# Side-chain recognition between a minibinder and a bacterial UmuC domain-containing protein

Target, a bacterial UmuC domain-containing protein (possibly a single domain of it): MDNTQKYAVIDLKSFYASVECILRKLDPLNTNLVVADESRTEKTICLAVSPALRSYNISGRLRLFELIQKVKTINYERLKIAKYFSAKSYNHLELINNPNLELDYIVAKPRMSTYIDYSSKISVFI

Starting minibinder, 69 residues: DDIIPRMANRFAARYPEKAGRAYRMARGIRSIFNRFKRKNPGASDEKTEEVYITLLIILAMQLQRLANQ

Here is the predicted structure of the unmutated complex.
Amino acid sequence: MDNTQKYAVIDLKSFYASVECILRKLDPLNTNLVVADESRTEKTICLAVSPALRSYNISGRLRLFELIQKVKTINYERLKIAKYFSAKSYNHLELINNPNLELDYIVAKPRMSTYIDYSSKISVFI
Amino acid sequence: DDIIPRMANRFAARYPEKAGRAYRMARGIRSIFNRFKRKNPGASDEKTEEVYITLLIILAMQLQRLANQ
């Protein structure tokens, strides 16, 4: 990809998740977070899946129920090794260093006006 | 307390071959924030935090792009 096309490519899935992480004072690269409106149905599309959560071979485009099923499968495999879980964690760095932590994630309700506001602020700085 | 160097440090730990670029990005963000404070000494704490948060989001996007290269 040449330099011009790099500037034109905006990964909205990473953007929404990054906004939600930063506003929660969490590390956007190492926090398991999904942006989805769980109040609708579990068939709803996840608007964003954080890079940390995607590192578990989870698609950046999936329905919430598919995410729930995938995490369940991952934890089944983790439990076979750990034999028990002592707590849950949505912190990727904690999870890779402690097999006794159950993989968890944050479900952030979409805040589209907030994302538009920060998108505008960002373009002023660029 | 200071999130900017922590983001760069955590990135560098995961992608050591890209650490120099990550630290350069973080220093650039710090420089922009310092310039804002210098040019706007009367800015409210709320406005100052809003600018800081905006810069953190920019850094996060820059680091995520760098990770994918």
């Amino acid at each position: 990809m040449d330099n011009t096309q790099k500037y034109a490519v905006i990964d909205l899935k990473s953007f929404y998740a990054s906004v939600e992480c930063i506003l929660r004072k969490l590390d956007p690269l190492n926090t398991n977070l999904v942006v989805a409106d769980e109040s609708r149905t579990e068939k709803t599309i996840c608007l964003a899946v954080s890079p940390a959560l995607r590192s578990y071979n989870i698609s950046g485009r999936l329905r919430l129920f598919e995410l729930i099923q995938k995490v369940k499968t991952i934890n089944y495999e983790r439990l076979k090794i750990a034999k028990y879980f002592s707590a849950k964690s949505y912190n990727h760095l904690e999870l890779i260093n402690n097999p006794n932590l159950e993989l968890d994630y944050i479900v952030a309700k979409p805040r589209m006006s907030t994302y538009i506001d920060y998108s505008s602020k960002i373009s002023v700085f660029i | 307390d200071d999130i900017i160097p922590r983001m760069a440090n955590r990135f560098a730990a995961r992608y050591p071959e890209k650490a120099g670029r990550a630290y350069r990005m973080a220093r650039g963000i710090r420089s922009i924030f310092n310039r804002f404070k210098r040019k706007n000494p009367g800015a409210s704490d709320e406005k100052t935090e809003e600018v800081y948060i905006t810069l953190l989001i920019i850094l996060a996007m820059q680091l995520q792009r760098l990770a994918n290269q």

The site centred on a largely hydrophobic helical surface of the target, including Phe15, Val19, Ile22, Tyr118, Ile122 and Phe125, with Lys121 alongside. Binder helix 3 covered this surface, helix 2 touched Phe125, and helix 1 met the target loop bearing Asp27, Pro28 and Leu29.

All structures and outcomes here were computed from predicted complexes, not measured. Each step changed the incumbent, the best binder so far, and was judged against it.

## 1. Met61Val

Met61Val was predicted to weaken binding and was dropped. In helix 3, the methionine had rested against target Ser14 and Phe15. Valine is shorter and less suited to a helix, and either property might have mattered, but the variant could not be placed reliably on the target.

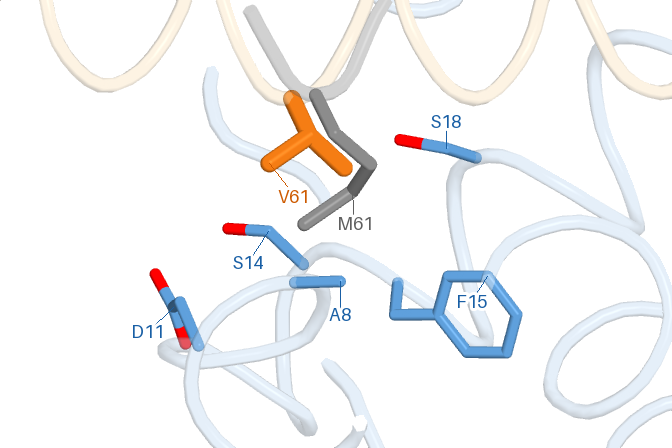
Met61Val near target Ser14, Phe15 and Ser18, with the old side chain gray, the new one orange and target residues blue. These views use one predicted model apiece and draw its polar contacts as dashes; the discussion ignores those that don't recur across predictions.

## 2. Leu55Phe + Ile57Ser

With Leu55Phe + Ile57Ser the modelled interface deteriorated, and the incumbent stood. Binder Leu55 had touched target Phe125, while Ile57 had nestled among Phe15, Val19, Ile22, Tyr118 and Ile122. A small polar serine probably suited that pocket poorly, although no dependable binding geometry emerged and neither change was tested alone.

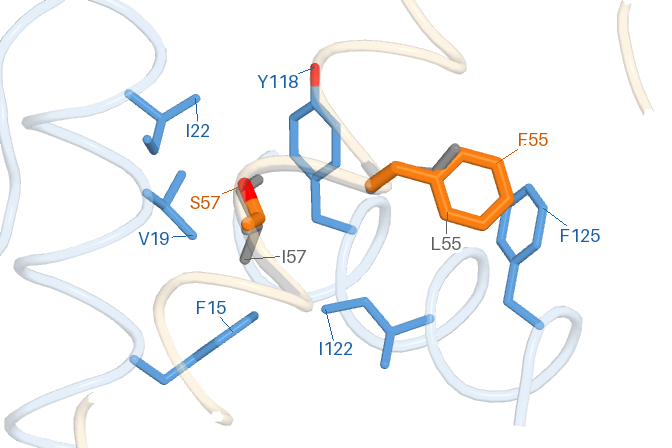
Leu55Phe + Ile57Ser laid onto the earlier pose, with target Phe15, Ile22, Tyr118 and Phe125.

## 3. Arg65Gln

Arg65Gln left predicted binding about the same and was not kept. Near the end of helix 3, arginine had grazed target Lys6 and Val9, whereas glutamine lay against Tyr7. Binder Arg10 also reached target Leu93, with no evident net benefit.

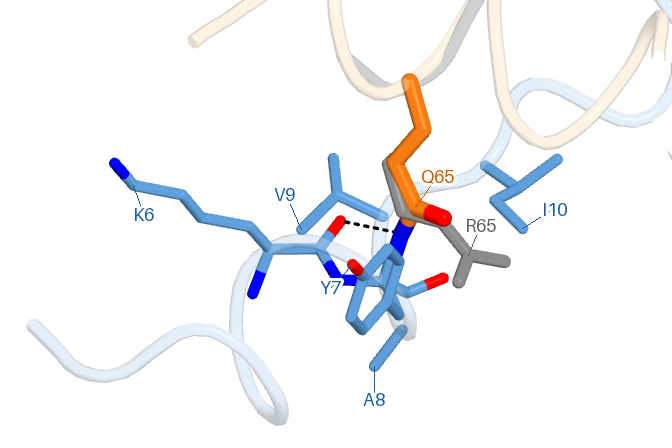
Arg65Gln beside target Lys6, Tyr7 and Val9.

## 4. Ile58Tyr

Ile58Tyr was predicted to stabilize the complex and entered the incumbent. This helix 3 position kept its contact with target Ile122 and exchanged Phe125 for Ile126. The longer aromatic side chain may have fitted that end of the hydrophobic surface better in this design.

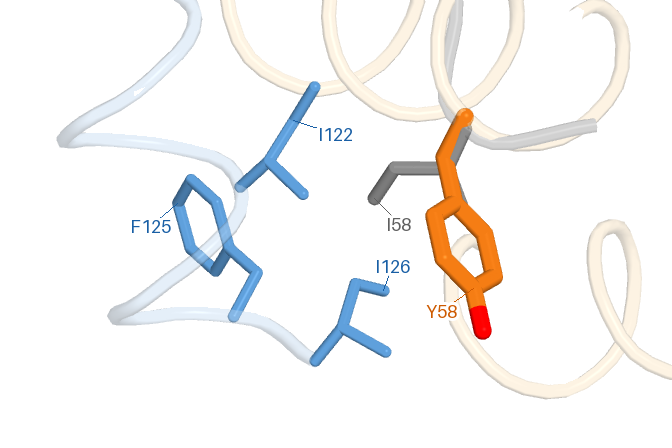
Ile58Tyr with target Ile122, Phe125 and Ile126.

## 5. Met7Ala + Val51Trp

Met7Ala + Val51Trp was expected to reduce affinity greatly and was discarded. Binder Met7 in helix 1 had lain against target Ile22 and Pro28, and Val51 in helix 3 against Phe125. Neither replacement held a lasting contact, and a new hydrogen bond from binder Arg14 to the target Leu29 backbone did not compensate. Alanine was plausibly too short and tryptophan too bulky, but their effects could not be separated.

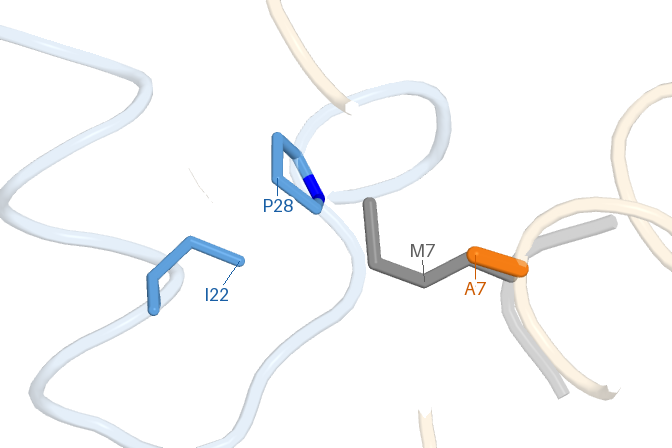
Met7Ala with target Ile22 and Pro28.

## 6. Gly28Arg + Tyr58Ile

Gly28Arg + Tyr58Ile was predicted to destabilize the complex, so the incumbent remained. Position 28 in helix 2 had no persistent target partner with either residue. The restored Ile58 touched target Ile122 but not Ile126, a loss that may have contributed.

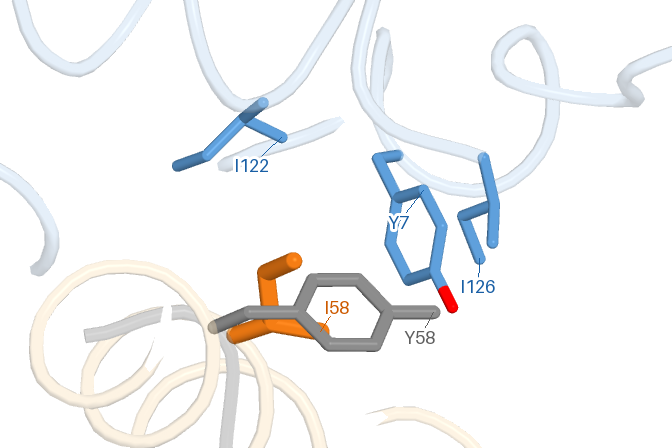
Tyr58Ile with target Tyr7, Ile122 and Ile126.

## 7. Ile57Leu

After Ile57Leu the modelled interface deteriorated, and isoleucine stayed. Leucine retained target Val19, Ile22 and Tyr118 and added Ser18, but lost Phe15 and Ile122. Binder Met7, Phe11 and Thr54 also parted from target Ile22, Leu29 and Tyr118, respectively, while Ile3 gained Lys25. The different branching apparently altered how this binder sat.

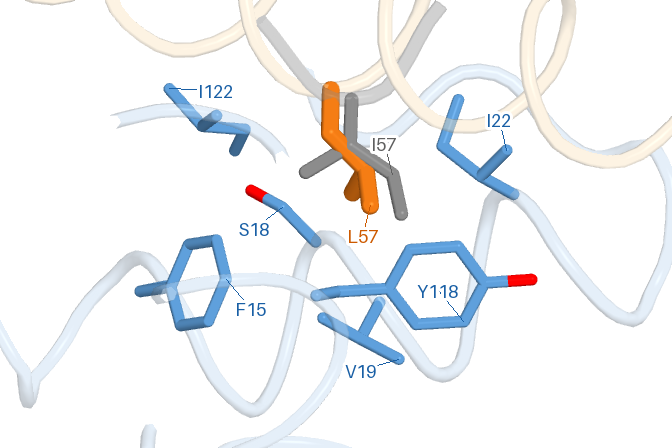
Ile57Leu among target Phe15, Ser18, Val19, Ile22, Tyr118 and Ile122.

## 8. Ile57Asn + Arg65His

Ile57Asn + Arg65His was predicted to weaken binding severely and was rejected. The variant had no trustworthy placement. Because binder Arg65 had only brushed target Lys6, the likelier cause was a polar amide in the hydrophobic pocket that Ile57 had filled.

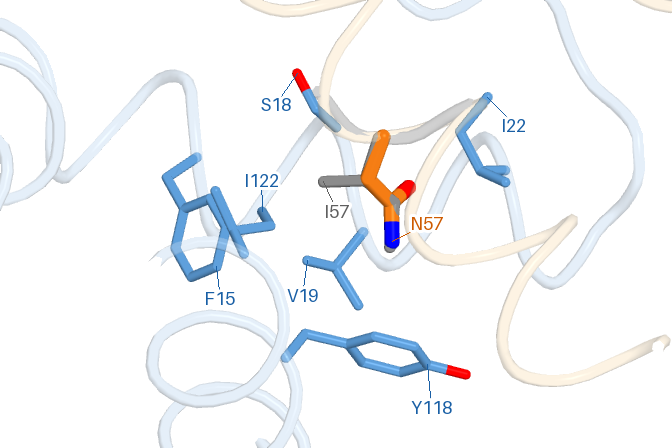
Ile57Asn laid onto the earlier pose, with target Phe15, Val19, Ile22 and Tyr118.

## 9. Arg10Asn

Arg10Asn was expected to enhance affinity greatly and was carried forward. In helix 1, arginine had simply leaned on target Asp27. Asparagine hydrogen-bonded to it and fitted against Asn30 and Leu93, suggesting that a compact amide matched this loop better than a long cation. Binder Ile3 and Met7 gained target Lys25 and Asp27, respectively, while Thr54 lost Phe125.

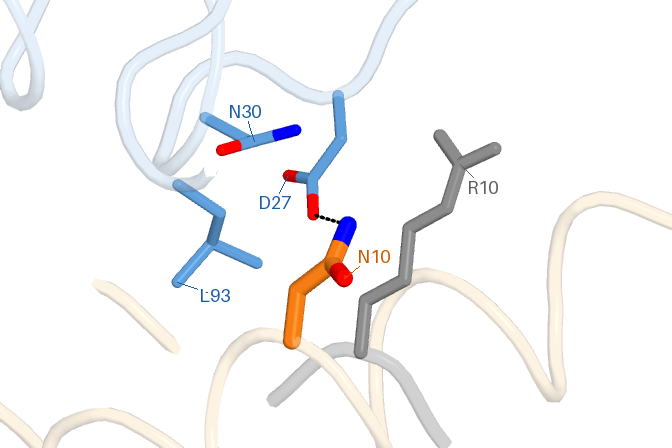
Arg10Asn with target Asp27, Asn30 and Leu93.

## 10. Ile3Met + Ile57Leu

With Ile3Met + Ile57Leu the modelled interface improved, and both changes joined the incumbent. Met3 in helix 1 reached target Leu26 as well as Lys25, and Leu57 now added target Ser18 without giving up Phe15 or Ile122. Binder Arg6 hydrogen-bonded to the target Lys25 backbone and Ala13 met Leu93, although Met7 lost Ile22, Met61 lost Phe15, and Gln64 lost its hydrogen bond to Ser18.

Leucine had been unfavorable at step 7, so Met3 may have outweighed it, or the altered helix 1 may have let it settle differently.

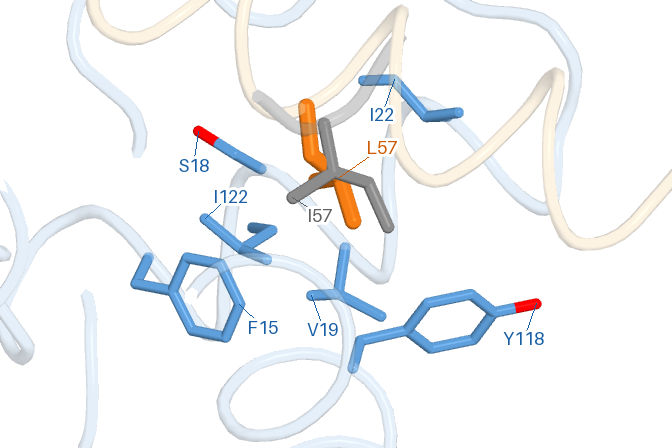
Ile57Leu with target Phe15, Ser18, Ile22 and Ile122.

## 11. Asn10Lys + Phe11Leu

Asn10Lys + Phe11Leu was predicted to destabilize the complex markedly and was set aside. Lysine still touched target Asp27 and Leu93 but lacked the hydrogen bond and the Asn30 contact, while the smaller Leu11 scarcely reached target Leu29. Binder Met7 shifted from target Asp27 to Pro28, and Ala13 and Arg14 lost Leu93 and His92. Together the changes seem to have loosened helix 1.

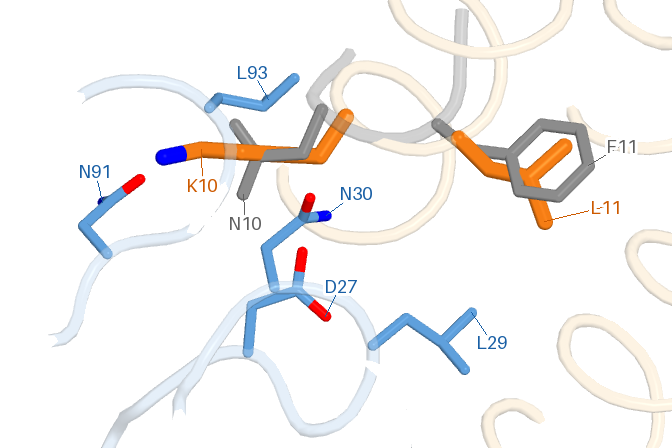
Asn10Lys + Phe11Leu with target Asp27, Leu29, Asn30 and Leu93.

## 12. Gln64Ile

Gln64Ile made little difference to expected affinity, and glutamine stayed. Late in helix 3, isoleucine kept target Pro51 and added Leu29, which binder Leu63 also reached. The extra nonpolar contact brought no clear advantage.

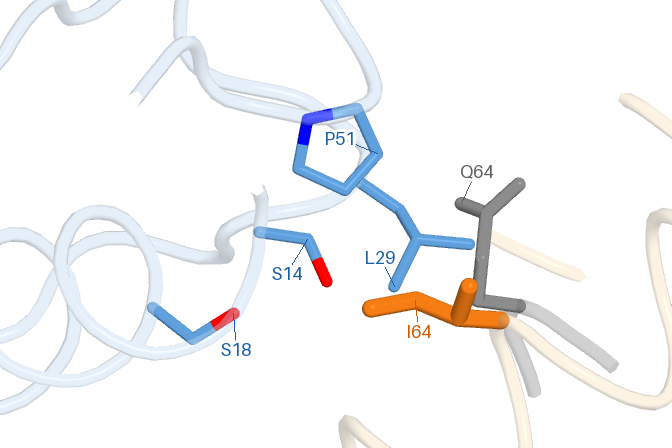
Gln64Ile with target Leu29 and Pro51.

## 13. Thr54Ile + Arg65Gln

Under Thr54Ile + Arg65Gln the modelled interface held level, and the incumbent stood. Threonine in helix 3 had touched target Lys121 and Ile122; isoleucine added Tyr118 and Phe125. Binder residue 65 skimmed target Val9 either way. The contacts did not explain why broader packing yielded nothing.

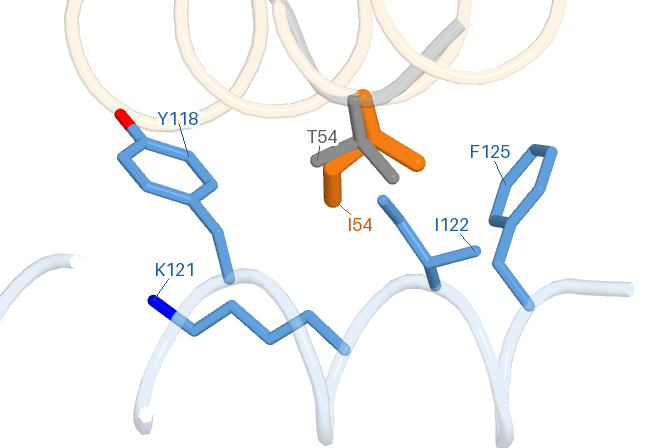
Thr54Ile with target Tyr118, Lys121, Ile122 and Phe125.

## 14. Ile32Met

Ile32Met was predicted to be roughly neutral and was not adopted. Both side chains reached target Phe125 from helix 2, suggesting that the ring accepted either nonpolar shape.

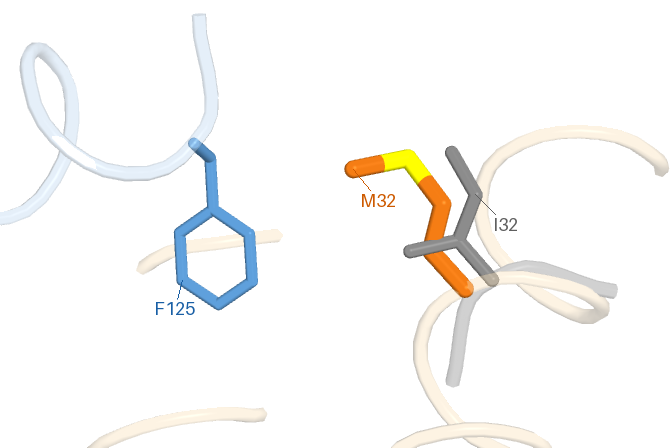
Ile32Met beside target Phe125.

## 15. Thr48Ser + Thr54Ile

Thr48Ser + Thr54Ile hardly altered predicted binding, and neither was retained. Position 48 in helix 3 formed no stable target contact before or after, and Ile54 again added target Tyr118 and Phe125. Binder Glu50 came near the like-charged target Asp117, without an obvious net penalty.

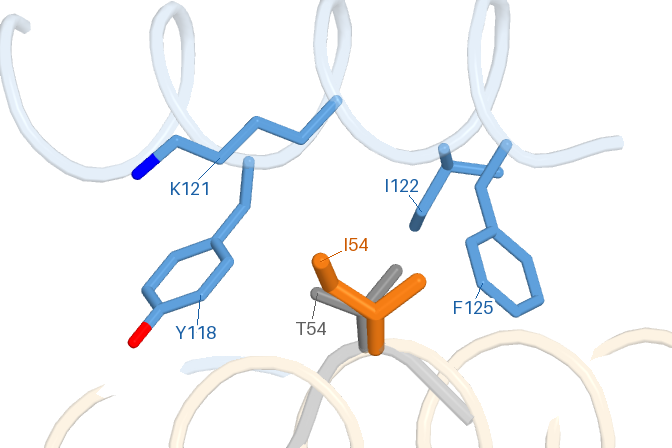
Thr54Ile amid target Tyr118, Lys121, Ile122 and Phe125.

## 16. Thr54Ile + Arg65His

For Thr54Ile + Arg65His, expected affinity was similar and the incumbent remained. Ile54 made the same wider contacts, while histidine gave up arginine's faint touch on target Val9, consistent with a peripheral role for position 65.

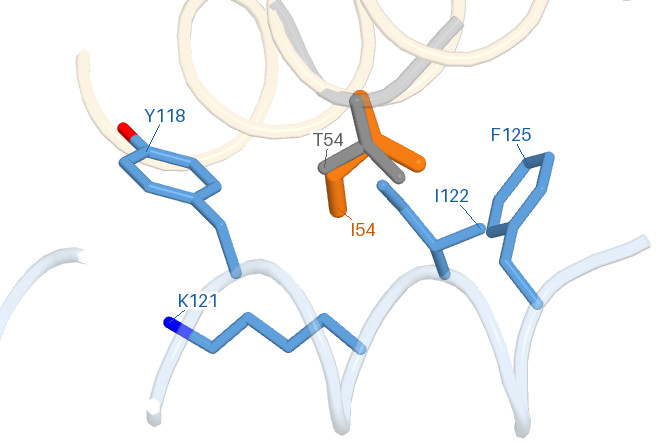
Thr54Ile beside target Tyr118, Lys121, Ile122 and Phe125.

## 17. Gly28Arg + Tyr58Ile

Gly28Arg + Tyr58Ile, repeated on the newer incumbent, left predicted stability about unchanged and was not kept. Binder residue 28 still lacked a steady partner. Tyr58 had by now touched only target Ile126, whereas isoleucine engaged Ile122 and Phe125, perhaps a fairer exchange than at step 6.

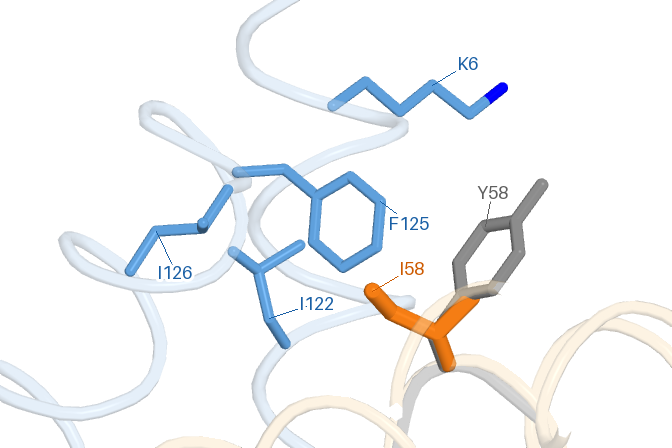
Tyr58Ile with target Ile122, Phe125 and Ile126.

## 18. Glu50Val

With Glu50Val the modelled interface neither improved nor deteriorated appreciably, and glutamate stayed. Valine in helix 3 still lay against target Lys121 but could not form the salt bridge, which therefore seemed dispensable.

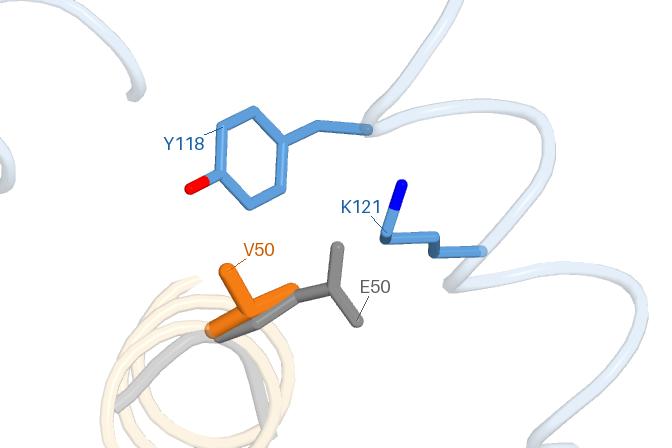
Glu50Val with target Tyr118 and Lys121.

## 19. Ala13Leu

Ala13Leu had little predicted effect on binding and was not taken up. Either residue reached target Leu93 from helix 1. The added bulk found no new partner, and binder Asn10 lost contact with target Asn30.

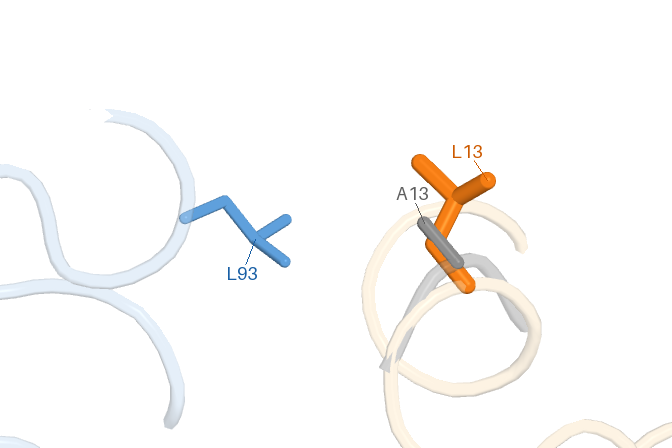
Ala13Leu beside target Leu93.

## What the target wants from a binder

The best design overall: DDMIPRMANNFAARYPEKAGRAYRMARGIRSIFNRFKRKNPGASDEKTEEVYITLLLYLAMQLQRLANQ

It carried Ile3Met + Arg10Asn + Ile57Leu + Ile58Tyr, and its confidently modelled interface was far better than the starting one.

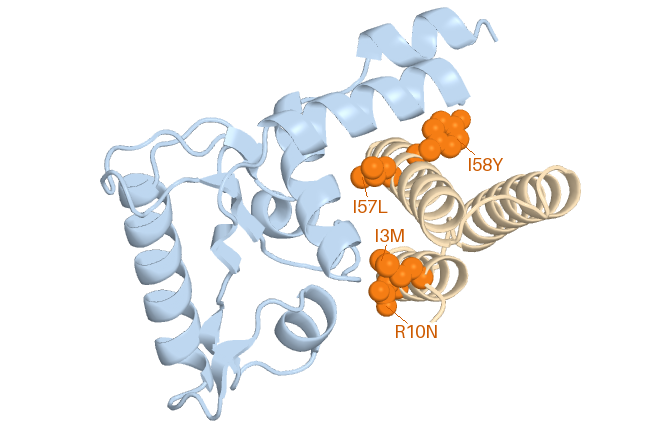
The final complex, with the target pale blue, the binder pale orange and side chains differing from the start as orange spheres.

The predictions favor a hydrophobic helix 3, with binder position 57 filling the pocket of target Phe15, Val19, Ile22, Tyr118 and Ile122. Isoleucine or leucine can serve there, depending on the rest of the binder. Methionine is preferred to valine at 61, and tyrosine suits 58, though its advantage over isoleucine depends on context.

On helix 1 they favor Asn10, hydrogen-bonded to target Asp27, flanked by sizeable nonpolar residues at 3, 7 and 11 along the target loop. The evidence for those flanking positions comes only from paired changes.

They disfavor long cations at binder position 10 and, again judging from paired changes, polar residues at 57, smaller ones at 7 and 11, and tryptophan at 51. Positions 13, 32, 48, 50, 54, 64 and 65 tolerated substitution, but extra hydrophobic contact at 54 or 64 brought no predicted gain in affinity.